Researcher: The target is thioredoxin from Puccinia: MRYNGLQQAFPSVSLENKPIVIEFWAAWCASCKHIGPTFEGLSDQWSHKLTFVLVDVDDKAFGFEFSRGHGVRAMPTFQIIVDGVKVSELVGADQEKLVRWLLDCFRV

The starting binder is a nanobody, numbered sequentially along its chain: QVQLQESGGGLVQAGGSLRLSCAASGSDGIIKIMGWYRQAPGKQREFVAISYKDDTKYAGSVKGRFTISRDNAKNTVYLQMNSLEPEDTAVYYCNVLYNFDQYWGQGTQVTVSA

Backbone model:
């Protein structure tokens, strides 16, 4: 369920579509494993308002091409997608930056 | 809670210009994500432009012709539409993301005659 969520990123528009938060990761990426619990915690807290998705950049069926199309060059990379449009991006595994970045986008 | 009021639509000849405005009321502070979408008859609504902080993004079909801007003091977003073409005919919708919720305006009709 957390994978393969974004095959039609634009412009499949619905008034009920939640913003999407994507983590691009790789299985051998130590920083990705370190930040994983933080991303999962944000998902637990905010999934009623946001859709959280993990994309494996080495996945040949979907993730590899998808991550290239989204301009991903380093892991982990996080992106916020609103109605199919990337509005913000964060690169790196800093837990406090991740939390601030996400909340800063959506909180007043 | 947040209410959006669009204005500035109308009828214009091809090659002309229009400026759309969308004023947001009922928010407690500056709205960070504001944008424009449009829907032509019989088609799905499509992205036009979005503003987030100092960043702007445009649909390929309008890049170079349309400019999104904002006035944070008025919580108002604008869409300057230049070099209008008949294919730009649509209902234009203002969209904001405020405190994790999306809000949509009622839409304003833009009609571009040949």

Where do they meet?

Modeller: The nanobody's CDR3 lies against the target's C-terminal end around Phe106, reaching Pro19, Trp46 and Lys49. CDR1 meets the helix carrying target Asp104 and Cys105, CDR2 covers the strand from Val85 to Ser88, and the framework touches target Leu15 and Asp83. All structures and outcomes here are computed, with no experimental confirmation.

Researcher: Does D101G undermine what the starting design does well?

Modeller: Yes, predicted binding falls sharply. The binder's Asp101, in CDR3, forms a salt bridge with target Lys49, and the mutant has no reliable placement on the target. Glycine removes the charge and loosens the backbone, and either could matter.

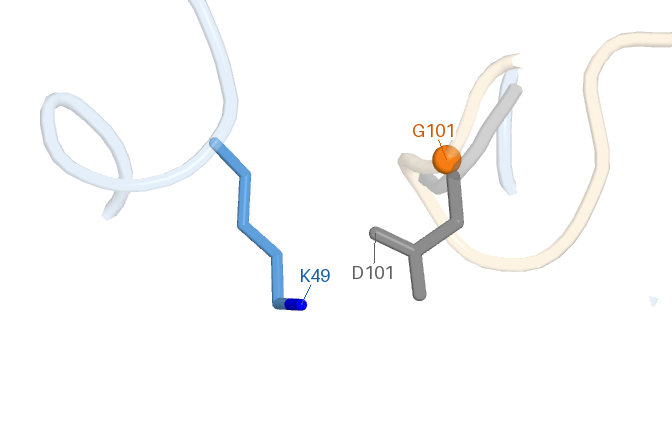
D101G beside target Lys49, with the old side chain gray, the new one orange and target residues blue. Throughout, dashed lines are the polar contacts of just the one model drawn; the text counts only contacts that most of the models share.

Researcher: What happens to binding with K53D+N95D+L97P?

Modeller: It is predicted to decrease greatly, with no dependable pose. In the binder, Lys53 of CDR2 pairs with target Asp104, Leu97 of CDR3 rests on target Pro19, Val82 and Phe106, and Asn95 has no steady contact. An aspartate could repel Asp104 and a proline could distort CDR3, but their effects can't be separated.

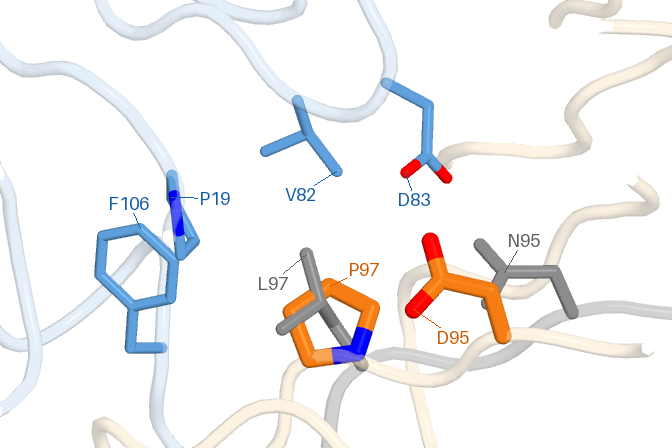
L97P and N95D with target Pro19, Val82, Asp83 and Phe106.

Researcher: Would the L97Y mutant bind more weakly or more strongly?

Modeller: More strongly, by prediction, so it becomes the incumbent, the best design so far. Tyrosine touches the same target residues as leucine: Pro19, Val82 and Phe106. Its broad ring probably fills this hydrophobic patch better. Nearby, binder Ile33 gains contact with target Phe106 and binder Ile50 with target Val82, although binder Gln102 loses its hydrogen bond to the target's Asn17 backbone.

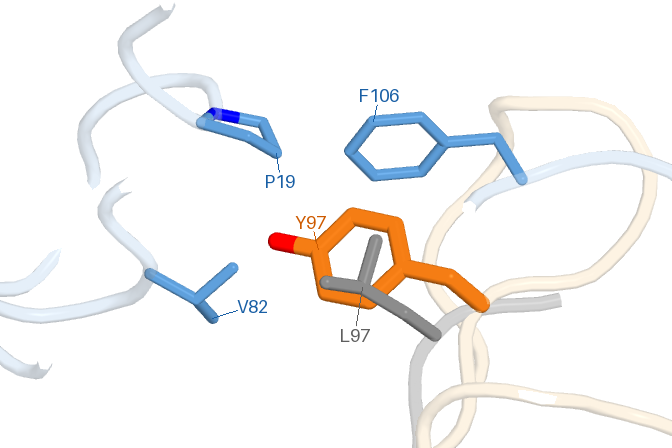
L97Y with target Pro19, Val82 and Phe106.

Researcher: Is binding impaired by I33V?

Modeller: Yes, badly, in the prediction. The binder's Ile33, in CDR1, sits against target Cys105 and Phe106, whereas valine only grazes them and Val82. Valine is just one methylene smaller, which suggests a close fit that depends on isoleucine's reach.

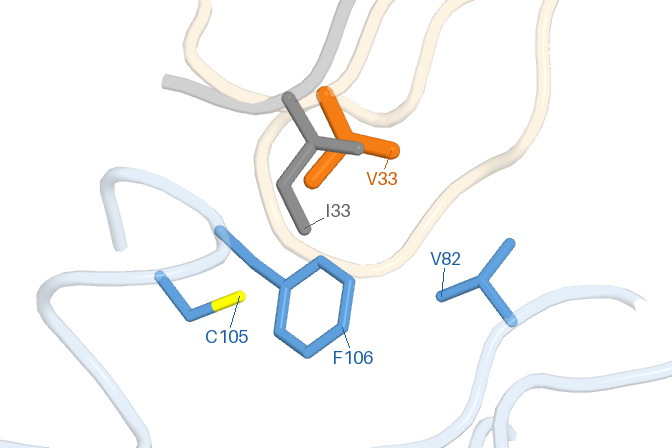
I33V with target Val82, Cys105 and Phe106.

Researcher: Tell me whether K53H+Y97V+F100D leaves binding better or worse than the incumbent's.

Modeller: Far worse, as modelled, and no convincing complex emerges. The mutant replaces the lysine paired with target Asp104 and shrinks the ring on the Pro19 patch. It also puts a charge in place of CDR3's Phe100, which nestles among target Trp46, Lys49, Leu50, Leu103, Phe106 and Arg107. Burying aspartate there is plausibly costly, though any of the mutations could contribute.

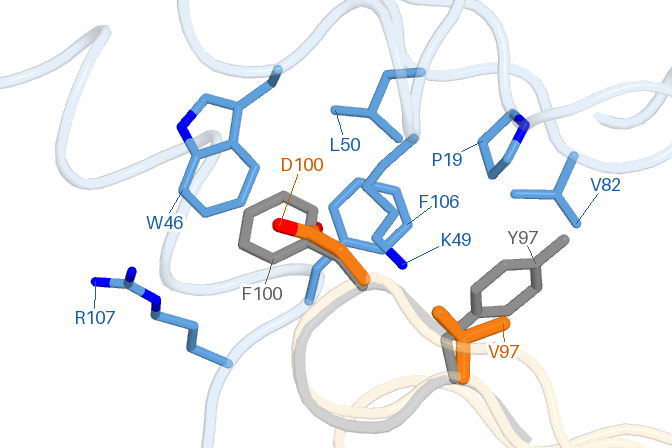
F100D and Y97V laid onto the earlier design's pose, with target Pro19, Trp46, Leu50, Val82 and Phe106 among the residues drawn.

Researcher: Does S27D+F100L+D101H undermine the incumbent?

Modeller: Yes, predicted binding is weaker. Binder position 27, in CDR1, goes from brushing target Val108 to a salt bridge with Arg107. Leucine at 100 keeps much of the pocket but loses target Leu103 and Arg107, and histidine at 101 gives up the Lys49 salt bridge. Binder Lys53 also parts from target Asp104. The new charge pair apparently can't offset these losses.

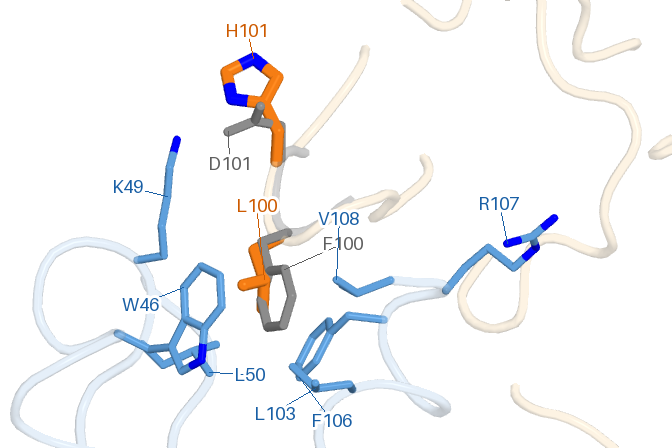
F100L and D101H with target residues including Trp46, Lys49, Leu50 and Phe106.

Researcher: What does Y52G+Q102R do to binding?

Modeller: Predicted binding increases, and both mutations are carried forward. In CDR3, Gln102 scarcely reaches target Asp83, while arginine forms a salt bridge with it and a hydrogen bond to the target's Leu15 backbone. In CDR2, glycine gives up tyrosine's packing on target Val87, Ser88 and Cys105, but neighbouring binder Lys53 gains a backbone hydrogen bond with Val87 and contact with Cys105. Removing the ring may let the loop settle against the strand, though the credit belongs to the pair.

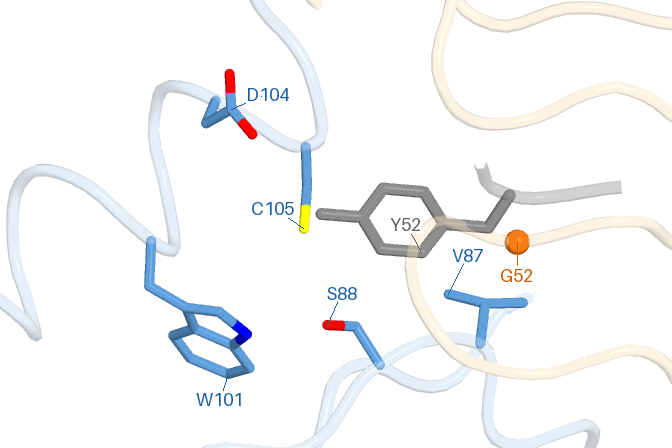
Y52G with target Val87, Ser88, Trp101, Asp104 and Cys105.

Researcher: Would the G29K mutant bind more weakly than this incumbent, or more strongly?

Modeller: More weakly, the prediction says. The CDR1 glycine only skims target Val108, and lysine lies against Arg107 instead. Elsewhere, binder Asp55 loses contact with target Lys86 and Val87, and binder Arg102 loses its bond to Leu15. The added contact seems to come with a less favorable seating in this background.

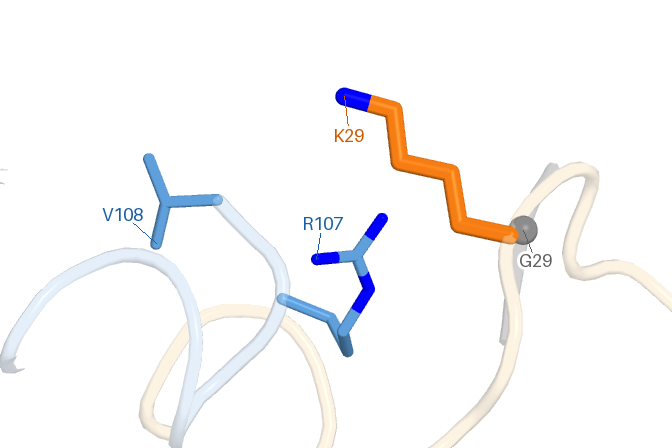
G29K with target Arg107 and Val108.

Researcher: Is binding impaired by K32R+N99M?

Modeller: No, it is predicted to be preserved, and the incumbent stays. Arginine at CDR1 position 32 keeps the salt bridge with target Asp104 but loses the bond to its backbone, and it lies against Arg107, bringing like charges close. Methionine at CDR3 position 99 trades a hydrogen bond to the target's Val108 backbone for packing on that residue. Gains and losses seem to cancel.

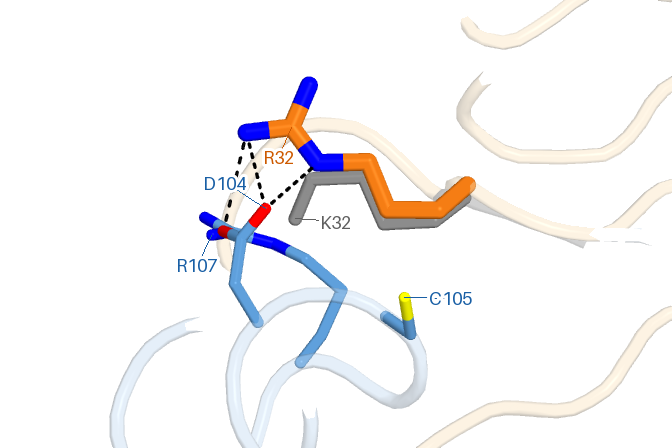
K32R with target Asp104, Cys105 and Arg107.

Researcher: Tell me whether N99M alone is better or worse.

Modeller: Neither; computed binding is about equal, so it isn't kept. Methionine again packs against target Val108, and binder Tyr98 shifts from Val108 to Arg107. The hydrogen bond from position 99 to target Phe106 survives, as it runs between backbones and needs no particular side chain.

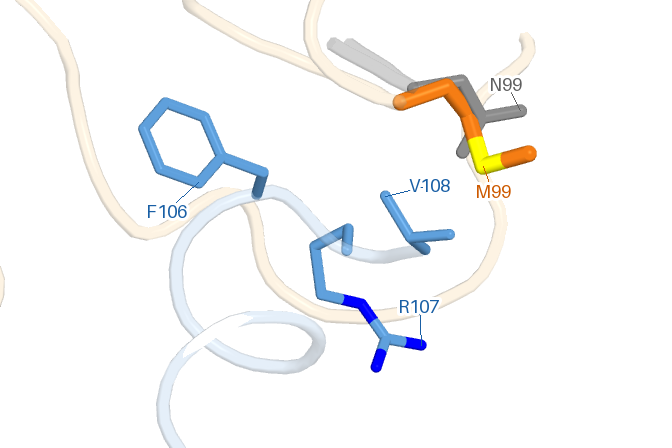
N99M with target Phe106, Arg107 and Val108.

Researcher: Does G29K+K32R+N99M undermine the incumbent?

Modeller: No, it improves predicted binding and becomes the new incumbent. Binder Lys29 and Arg32 both lie against target Arg107, the backbone of binder Ile30 hydrogen-bonds to it, and Met99 packs against target Val108. Arg32 now holds both the salt bridge and the backbone bond to target Asp104. Since G29K alone is predicted to hurt and the other pair to be neutral, the benefit seems to depend on the combination. The contacts don't fully explain it.

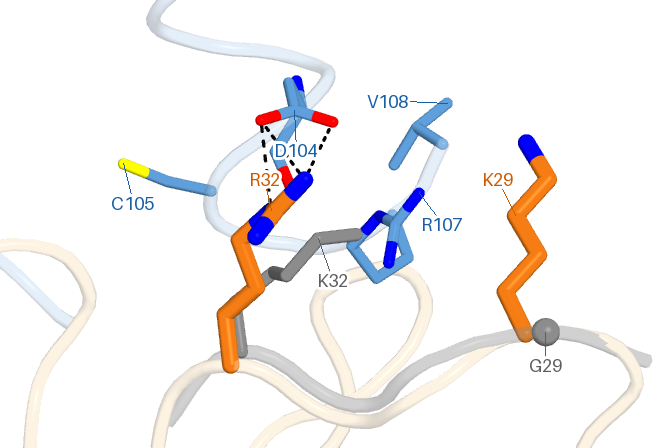
K32R and G29K with target Asp104, Cys105, Arg107 and Val108.

Researcher: What happens to binding if R32L goes in?

Modeller: Predicted binding stays put, and Arg32 remains. Leucine loses the contacts with target Asp104 and Cys105 and touches only Arg107. It also removes a positive charge beside that arginine, which may compensate. The salt bridge from binder position 32 looks dispensable here.

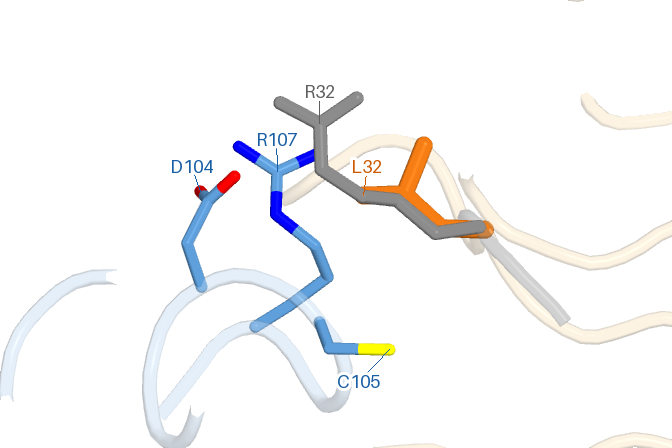
R32L with target Asp104, Cys105 and Arg107.

Researcher: Would the Y98D+R102L mutant bind more weakly or more strongly?

Modeller: Much more weakly, by prediction. Aspartate at CDR3 position 98 still touches target Arg107 and adds a salt bridge to it. Leucine at 102 loses the salt bridge with target Asp83 and finds no lasting partner, while binder Arg32 loses some contacts too. Losing the Asp83 pairing is a plausible cause, but so is removing the tyrosine ring.

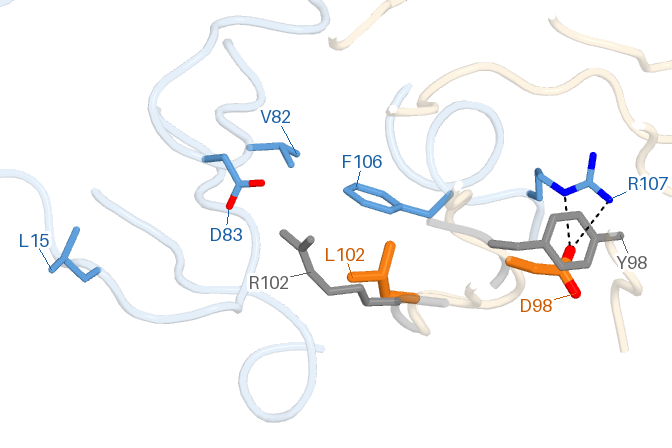
Y98D and R102L with target Leu15, Val82, Asp83, Phe106 and Arg107.

Researcher: Is binding impaired by D54L+F100V?

Modeller: Yes, the model has it impaired. The binder's Asp54, in CDR2, hydrogen-bonds to target Ser88 and the backbones of Val87 and Glu89. Leucine keeps none of this, and binder Lys53 loses its backbone bond to Val87. The shorter valine at 100 no longer reaches target Leu103 or Val108. Two parts of the interface thin out at once, so neither takes sole blame.

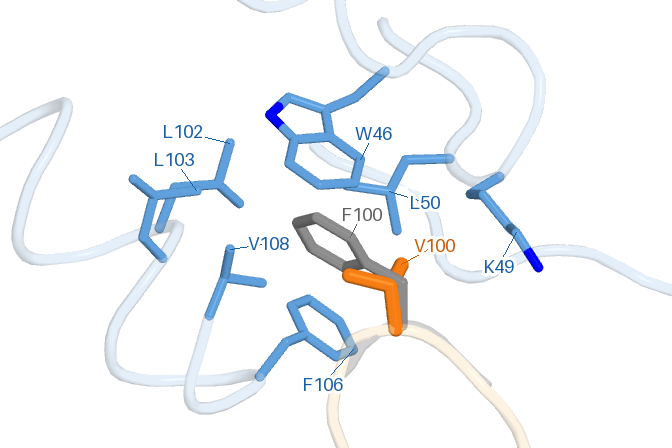
F100V with target residues including Trp46, Leu50, Leu103, Phe106 and Val108.

Researcher: Tell me whether K57W+D101W leaves binding better or worse.

Modeller: Far worse, as computed. Tryptophan at CDR2 position 57 touches target Val85 just as lysine does, gaining no partner for its bulk, and binder Lys53 and Asp54 lose hydrogen bonds to the strand. Tryptophan at 101 leans on target Lys49 but can't pair with its charge. This fits the other mutants lacking Asp101, although disturbing CDR2 may also count.

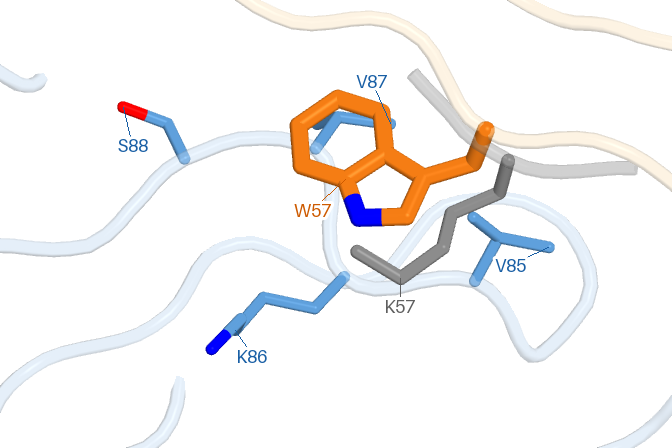
K57W with target Val85, Lys86, Val87 and Ser88.

Researcher: Does G52I undermine the incumbent?

Modeller: No, predicted binding keeps pace, and glycine stays. Isoleucine packs against target Val87, which glycine hardly touches, while binder Arg32 loses some contact with target Asp104 and Cys105. Position 52 therefore seems not to require glycine.

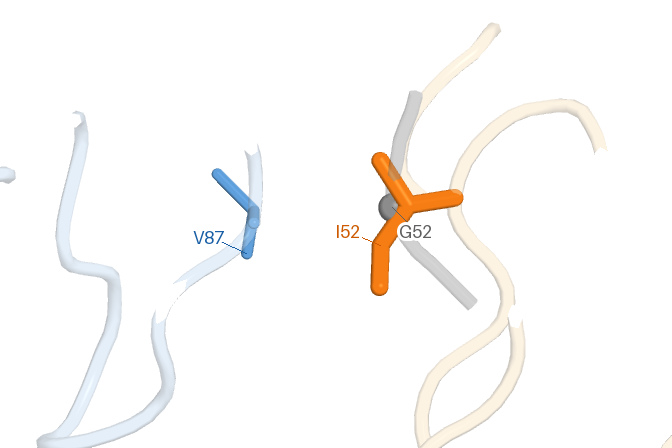
G52I with target Val87.

Researcher: What happens to binding with F100M?

Modeller: It holds steady in the prediction, and phenylalanine is retained. Methionine keeps target Trp46, Lys49, Leu50, Phe106 and Val108, dropping Leu103. A long, flexible hydrophobic side chain can apparently stand in for the ring, so neither aromaticity nor the Leu103 contact looks essential.

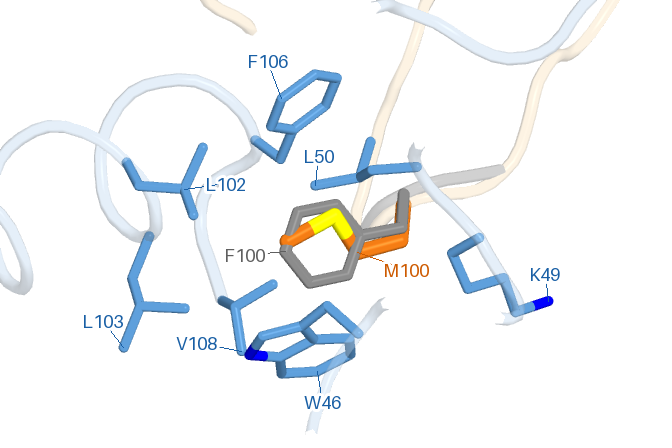
F100M with target residues including Trp46, Lys49, Leu50, Leu103 and Phe106.

Researcher: Would the K53R+Y97R+F100Y mutant bind more weakly or more strongly?

Modeller: Much more weakly, the model predicts. Arginine at 53 preserves lysine's contacts, including the salt bridge with target Asp104. Arginine at 97 bonds to the target's Asn17 backbone but loses Val82, and tyrosine at 100 loses Leu103. The likely cost is bringing a charge and a hydroxyl onto hydrophobic surfaces, though no mutation is isolated.

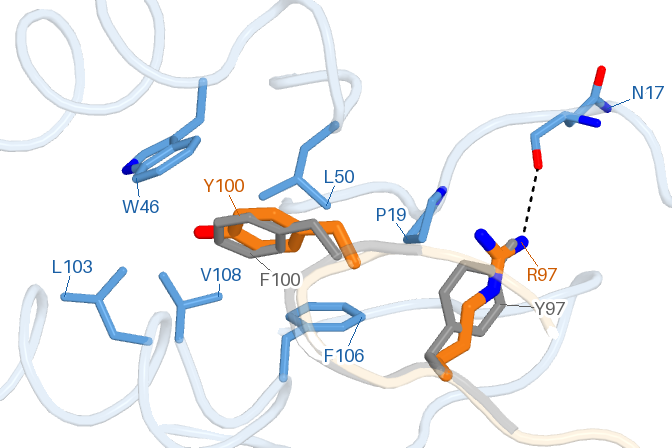
F100Y and Y97R with target residues including Asn17, Pro19, Trp46, Leu50 and Phe106.

Researcher: Which design is best overall?

Modeller: The one carrying G29K+K32R+Y52G+L97Y+N99M+Q102R. It is predicted to bind far better than the start, with a confidently modelled interface: QVQLQESGGGLVQAGGSLRLSCAASGSDKIIRIMGWYRQAPGKQREFVAISGKDDTKYAGSVKGRFTISRDNAKNTVYLQMNSLEPEDTAVYYCNVYYMFDRYWGQGTQVTVSA

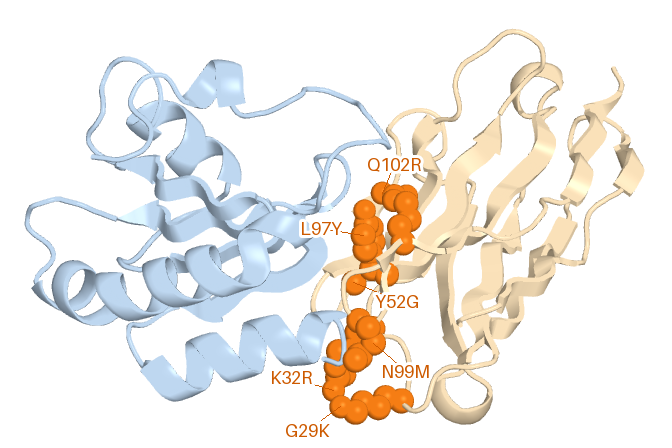
The whole final complex, target pale blue and binder pale orange, with side chains that differ from the start as orange spheres.

Researcher: What does this target want from a binder?

Modeller: The predictions favor close hydrophobic packing around target Phe106: isoleucine at binder position 33, tyrosine at 97, and phenylalanine or methionine at 100. Around that core they favor Asp101 opposite target Lys49 and, on evidence from combined mutations only, Arg102 opposite Asp83, a positive residue at 53 opposite Asp104, and Asp54 bonding along the target's Val87 to Glu89.

Binder positions 32, 52 and 99 tolerate quite different side chains, while Lys29 is favored only in the background of K32R+N99M. The predictions argue against shortening Ile33, removing the charge at 101, or putting charged residues at 97 and 100. They also suggest that a new salt bridge to target Arg107 is a poor trade for established contacts elsewhere.